Nanobody mutants against a DUF503 domain-containing protein

The target is a DUF503 domain-containing protein from a Latescibacteria bacterium.

Target sequence: MIVASLRVEILLPGCASLKQKRFVLASLKARLRNRFNVSVCENDFQDKWQRSELAVAAAATDMRGARTVSDQVLEFLEREPRIVLCGHERNFY

Starting nanobody, numbered sequentially along the chain: QVQLQESGGGLVQAGGSLRLSCAASGNIFSSYFNGWYRQAPGKEREFVAAIKRSGITNYADSVKGRFTISRDNAKNTVYLQMNSLKPEDTAVYYCASYYPSYWGQGTQVTVSS

Computed backbone of the complex, before any changes:
């Protein structure tokens, strides 16, 4: 068993309130969970309107599976027009 | 090995213009560029502009209407056109890739009054 761990820093340049940010993040988290077999939460910057860190975790049977799902999550976030993907840290356990 | 090389920085008077370039080499394709960031002395690095693989752009509020990000995939290069420069724009400007996650060495932009 391999666990893929992603810490992803994102910006939300169009957000004008914490309420609007939470709406966008709720949408993203739901879509991630629906499309991928992952756990996701907001890990930092809960008090910032235009900034967040998402933590995403996936279990896989092997390294190839763990890399594939985490790559797919990164692609999904890159394509999301409401956010800017600033960077990430990926670890495998 | 991934390499990003910024160029086009320099000294310019307030109200002037500069065009920054970020040339990618190695295994980076320009379609994976994240965009431009900047860091002024004593401050945290801040977001300036991004361009997605789709071509959708995003800008920091402080630069909207003055800066334009663009990409030339044939040259594997991303550009930042900076117009109506202000002393507050003085910083080291970095280009960055998110996949792989990599930062350029930076180019100094200094805007004098």
């Amino acid at each position: 068993m391999i666990v893929a761990s992603l810490r992803v820093e994102i910006l939300l340049p169009g957000c004008a309130s914490l309420k609007q940010k939470r709406f966008v993040l709720a949408s993203l988290k739901a879509r991630l969970r629906n499309r991928f077999n992952v756990s996701v939460c907001e890990n930092d910057f809960q008090d910032k309107w235009q900034r967040s860190e998402l933590a995403v975790a996936a279990a896989a049977t092997d390294m190839r599976g763990a890399r594939t799902v985490s790559d797919q999550v990164l692609e999904f976030l890159e394509r999301e027009p409401r956010i800017v993907l600033c960077g990430h840290e990926r670890n495998f356990y | 090995q991934v390499q990003l090389q910024e160029s086009g920085g320099g000294l310019v008077q307030a109200g002037g213009s500069l065009r920054l370039s970020c040339a990618a080499s190695g295994n980076i394709f320009s379609s994976y560029f994240n965009g431009w960031y900047r860091q002024a002395p004593g401050k945290e690095r801040e977001f300036v502009a991004a361009i997605k693989r789709s071509g959708i752009t995003n800008y920091a509020d402080s630069v909207k209407g003055r800066f334009t990000i663009s990409r030339d995939n044939a040259k594997n290069t991303v550009y930042l056109q900076m117009n109506s420069l202000k002393p507050e724009d003085t910083a080291v400007y970095y280009c960055a890739s998110y996949y792989p996650s990599y930062w350029g060495q930076g180019t100094q932009v200094t805007v004098s009054s």

Every structure and every effect on binding described here comes from computational prediction, not from measurement.

The mutant carrying Y59F, Y99N and S101N is predicted to perform better against the target than the starting nanobody. In CDR3, N99 keeps the tyrosine's contact with target H88 but gives up its hydrogen bond to D71 and its contact with L74. N101 rests against target G87 and hydrogen bonds to the H88 backbone, where serine only grazed both. Position 59 in CDR2 stays marginal, while framework F47 gains contact with target P13. The new backbone bond is a plausible source of the gain, though no mutation is tested alone. This becomes the working design.

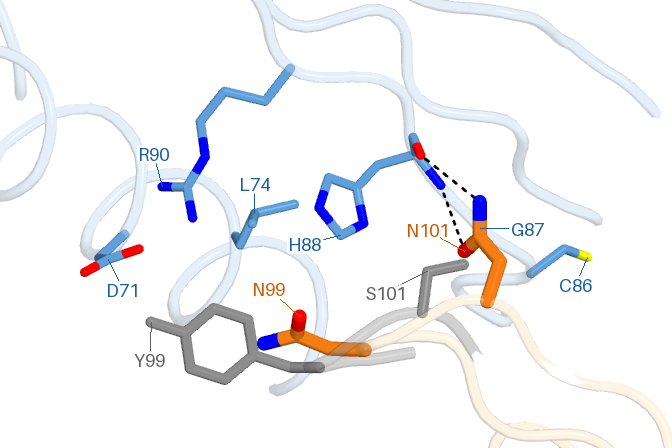
Y99N and S101N near target D71, L74, G87 and H88, with old side chains gray, new ones orange and target residues blue. In every panel, a dashed line is a polar contact in that particular model; some don't hold up in repeat predictions, and the text doesn't count them.

With F59W, S97A and Y98N, the nanobody is modelled as a much weaker binder than the working design. Y98 in CDR3 lay against target E78 and L85 and made a backbone hydrogen bond to H88, whereas N98 only brushes C86 and G87. Positions 59 and 97 had little contact to lose. Nanobody Y32 and F33 pick up contacts, but N34 loses its bond to the target C86 backbone. Removal of the aromatic ring is the likeliest cause, although the mutations are not separated.

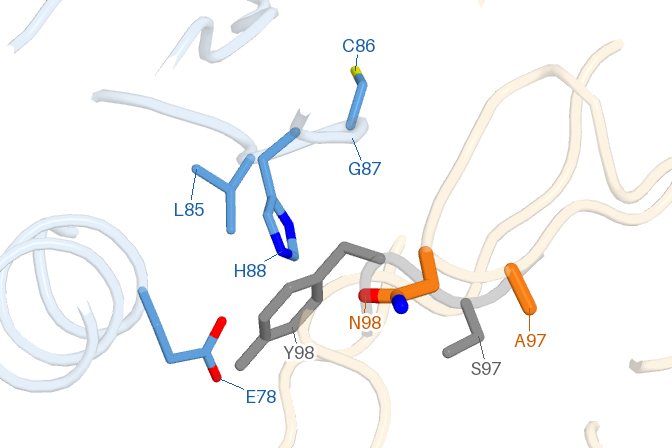
Y98N and S97A with target E78, L85, C86, G87 and H88.

N101E is expected to weaken the complex severely. The model no longer places the nanobody reliably, so the new contacts are unknown. N101 bonded to the target H88 backbone, and glutamate, which is charged and cannot donate a hydrogen bond from its side chain, may be a poor partner for this strand.

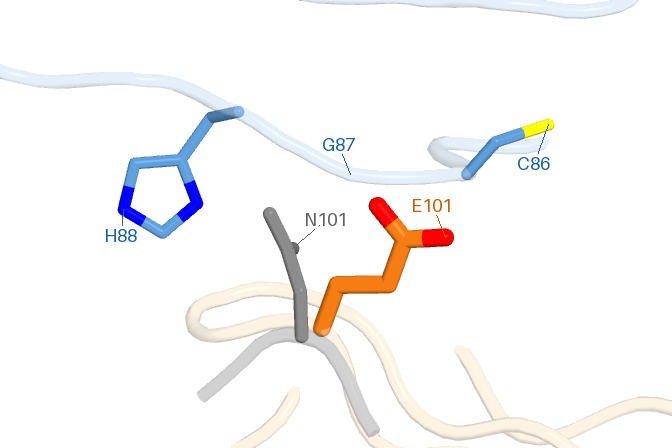
N101E laid onto the earlier pose, beside target C86, G87 and H88.

Relative to the working design, the Y98F and N101F mutant is predicted to bind far worse. It has no dependable binding mode. F98 retains the ring that met target E78 and L85 and drops only the hydroxyl, while F101 puts a bulky nonpolar group in place of a hydrogen-bonding amide. The second change looks harsher, but either could be responsible.

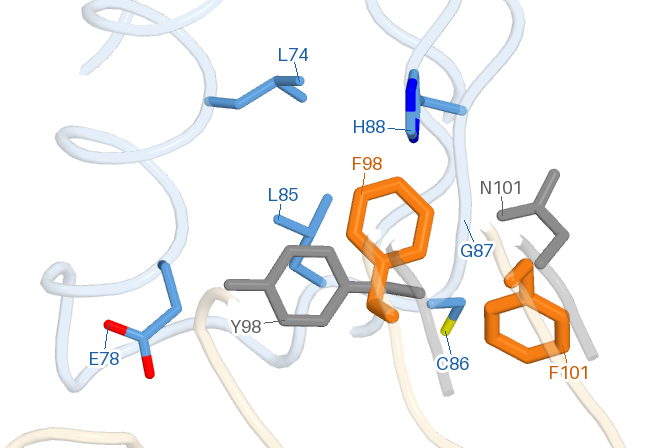
Y98F and N101F laid onto the earlier pose, with target E78, L85, G87 and H88.

K52D is predicted to perform far worse against the target than the working design. K52 in CDR2 hydrogen bonds to the backbone of target E78, E80 and I83, where a helix ends and turns into a loop. A lysine amine suits the carbonyl oxygens exposed at such a site. Aspartate is short and negative, which may explain why the mutant finds no settled position.

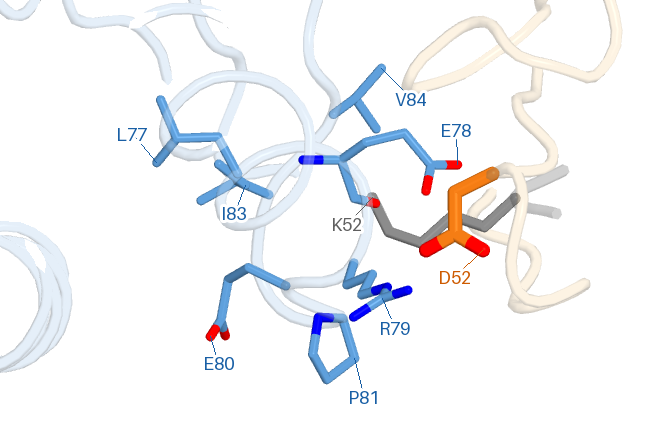
K52D laid onto the earlier pose, near target E78, E80, P81 and I83.

The N34Q and I56K mutant is computed to be a far weaker binder than the working design. N34 in CDR1 bonded to the target C86 backbone, and I56 in CDR2 sat against target P81. The mutant's placement is uncertain. A longer amide may overshoot the strand, or lysine may be a poor substitute for a nonpolar contact with proline.

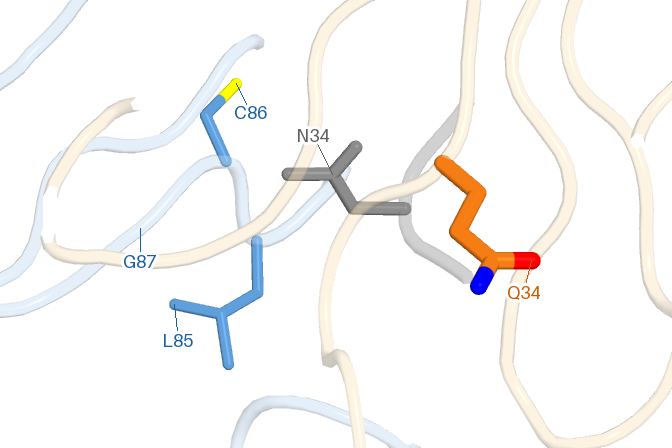
N34Q beside target L85, C86 and G87.

Y98K is expected to weaken the complex greatly. No reliable arrangement emerges for it. Although lysine could in principle pair with target E78, it lacks the flat face that tyrosine lays against E78 and L85, which suggests that surface coverage matters more here than complementary charge.

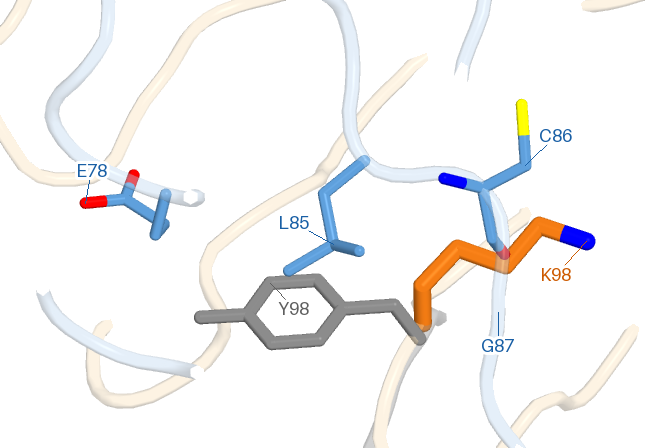
Y98K laid onto the earlier pose, with target E78, L85, C86 and G87.

N34S on its own is predicted to bind worse than the working design. The shorter serine loses asparagine's bond to the target C86 backbone and makes no consistent contact in its place, presumably for lack of reach. Nanobody F33 gains contact with target V84, while R53 no longer lies against target E78.

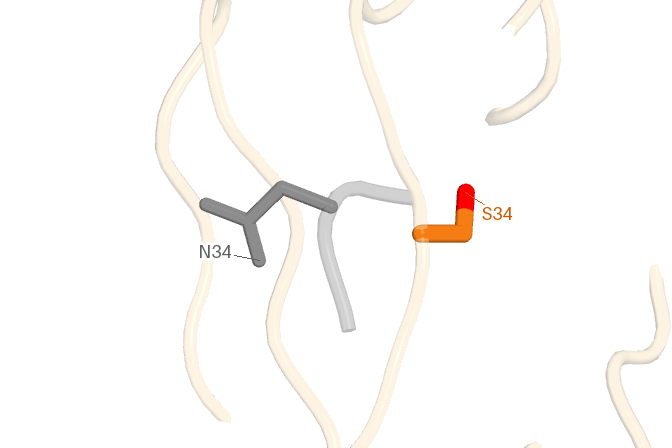
N34S with the old binder laid onto the new pose, and no target residue close enough to draw.

The combination of R53W, I56T and N101F is predicted to perform far worse than the working design. It removes the salt bridge from R53 in CDR2 to target E75, shrinks the side chain that met target P81, and replaces the amide beside target H88. The resulting complex is too uncertain to read. N101F has now appeared twice in mutants with large predicted losses, but never alone.

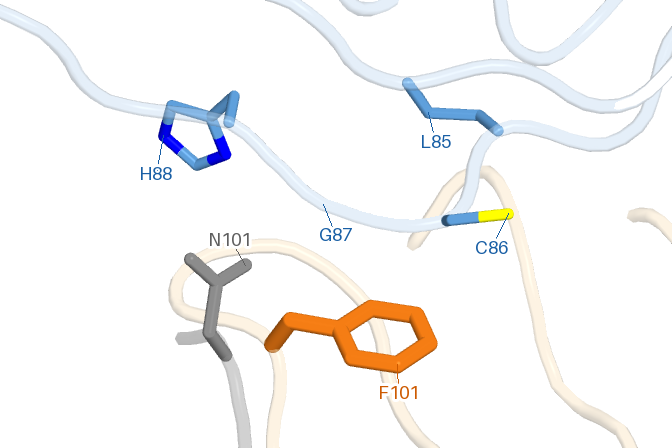
N101F laid onto the earlier pose, near target L85, C86, G87 and H88.

With N58Y and N101E, the nanobody is modelled as a much weaker binder than the working design. N58 in CDR2 bonded to the target P81 backbone and touched V84, and the model cannot say where the mutant sits. N101E alone gives a similar result, so little can be concluded about tyrosine at 58.

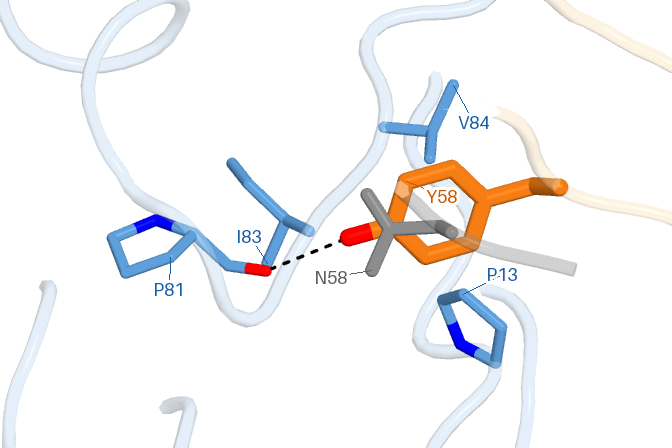
N58Y with target P13, P81, I83 and V84.

Y98W is expected to strengthen the complex. Tryptophan keeps the contacts with target E78 and L85 and the backbone hydrogen bond to H88, and now also lies against L74 and H88. The larger ring appears to cover more of the surface between the target's helix and strand. This mutant becomes the working design.

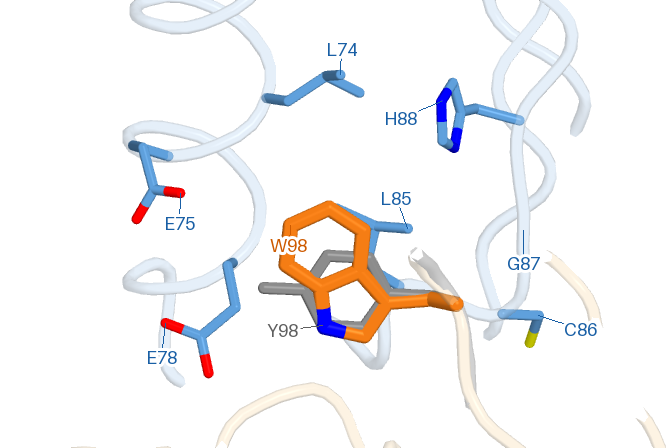
Y98W among target L74, E78, L85 and H88.

Relative to the new working design, R53W is computed to bind worse. Tryptophan preserves the backbone hydrogen bond and contact with target E78, but loses arginine's salt bridges to E75 and E78. Nanobody K52 also loses contact with target R79. This acidic face of the helix seems to prefer a positive charge to extra bulk.

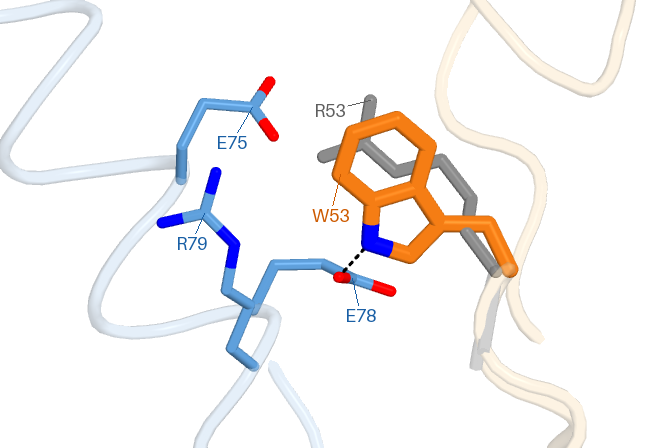
R53W beside target E75, E78 and R79.

A50W is predicted to perform far worse against the target than the working design. A50 in CDR2 meets target V84 with only a methyl group. The mutant has no trustworthy placement, plausibly because an indole cannot fit where the two proteins come so close.

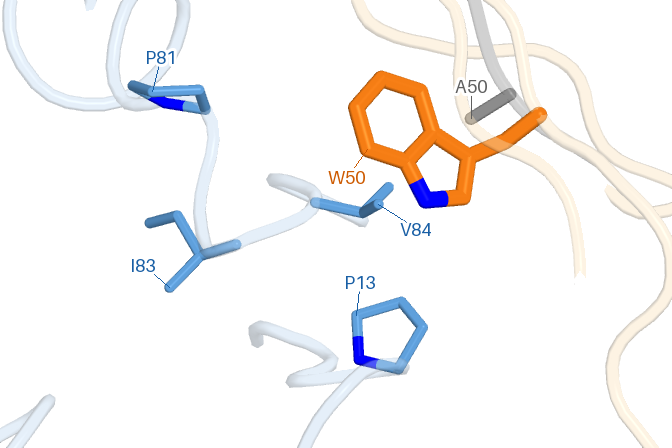
A50W with target P13, P81, I83 and V84.

The K52W mutant is modelled as a far weaker binder than the working design. It too lacks a well-defined binding mode. Tryptophan is unlikely to reproduce the lysine amine's bonds to the backbone of target E78, E80 and I83. Together with K52D, this points to a need for a slender, positively charged donor.

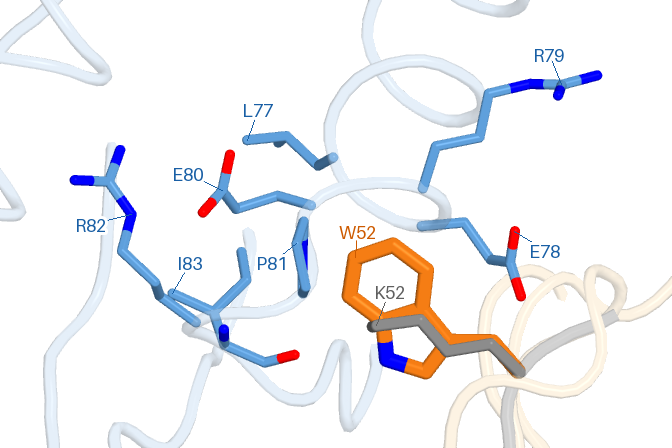
K52W laid onto the earlier pose, near target E78, E80, P81 and I83.

A50P is expected to weaken the complex sharply. Without a reliable structure, the fate of the contact with target V84 is unknown. Proline is much smaller than tryptophan, but it removes a backbone NH and may distort the nanobody strand that supports CDR2. Alanine seems to offer both small size and an ordinary backbone.

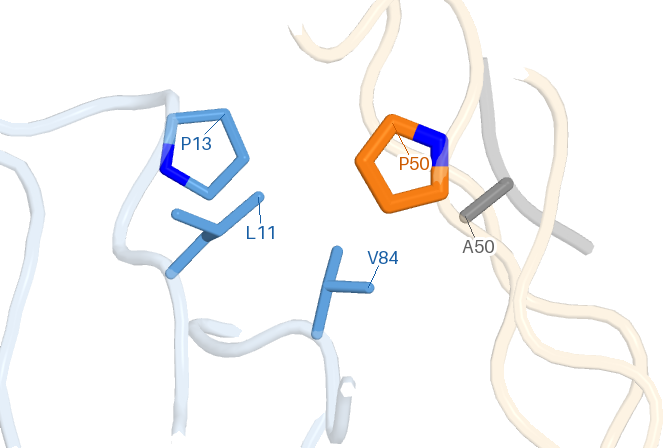
A50P laid onto the earlier pose, with target L11, P13 and V84.

N34S together with N101Q is predicted to bind better than the working design. Position 34 moves its hydrogen bond from the target C86 backbone to that of L85. Position 101 moves its own from H88 to C86 and stays against G87, while nanobody K52 loses contact with target R79. The longer glutamine may take over the site that N34 vacates, which would explain why serine is acceptable now despite its earlier predicted loss. N101Q is not tested alone, however, and W98 was absent from that earlier mutant. Both mutations enter the working design.

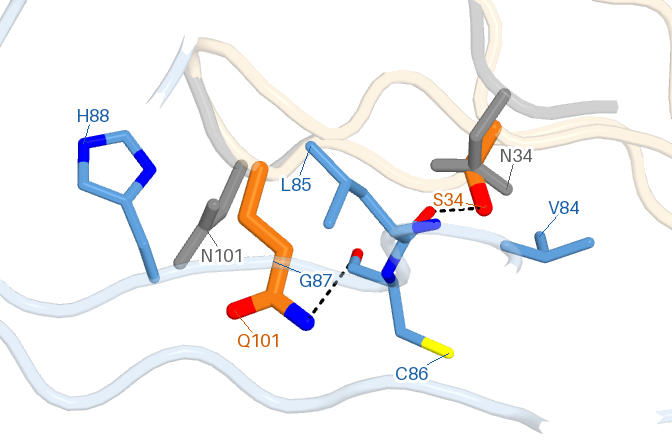
N34S and N101Q along target L85, C86, G87 and H88.

W98I is predicted to perform far worse against the target than the working design. Isoleucine still touches target L85 and C86 and adds G87, but loses L74, E78 and the backbone bond to H88. Nanobody Q101 gains a bond to the H88 backbone, while Y37 loses target L11 and N99 loses H88. Hydrophobicity alone seems insufficient without a broad ring that reaches the helix.

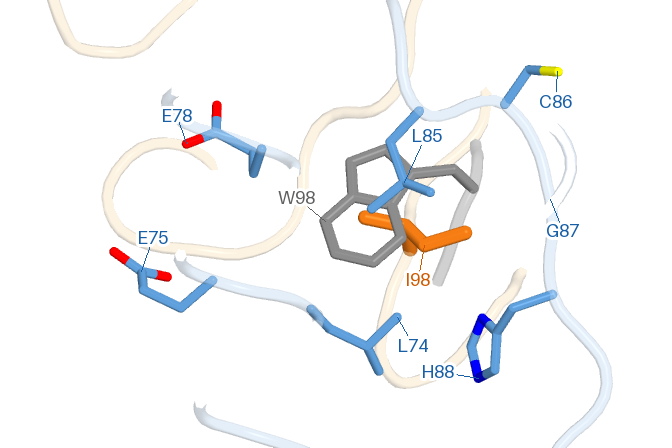
W98I with target L74, E78, L85, C86 and H88.

The best design overall carries N34S, Y59F, Y98W, Y99N and S101Q. Its interface is modelled with confidence, and it is predicted to bind far better than the starting nanobody.

Final sequence: QVQLQESGGGLVQAGGSLRLSCAASGNIFSSYFSGWYRQAPGKEREFVAAIKRSGITNFADSVKGRFTISRDNAKNTVYLQMNSLKPEDTAVYYCASWNPQYWGQGTQVTVSS

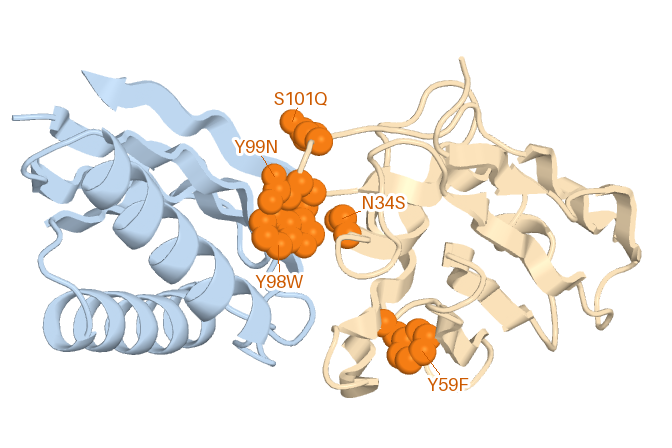
The whole final complex, with the target pale blue, the nanobody pale orange and the side chains that differ from the start as orange spheres.

The predictions favor a binder that grips both the target's L74 to R79 helix and its V84 to H88 strand. Nanobody position 98 spans them and does best with a large aromatic, tryptophan above all. Lysine at 52 serves the backbone at the helix end, and arginine at 53 pairs with target E75. Along the strand, the models prefer neutral hydrogen-bonding side chains, with S34 and Q101 best kept as a pair and N99 resting against target H88. Nanobody Y37, F47, A50, I56 and N58 cover the nonpolar patch of target L11, P13, P81 and V84, although only A50 among them is tested alone.

The predictions argue against giving up the positive charge at 52 or 53, putting tryptophan or proline at 50, using a nonaromatic residue at 98, placing glutamate at 101, or shortening 34 without an accompanying change. Phenylalanine at 101 is also suspect, though it appears only alongside other mutations.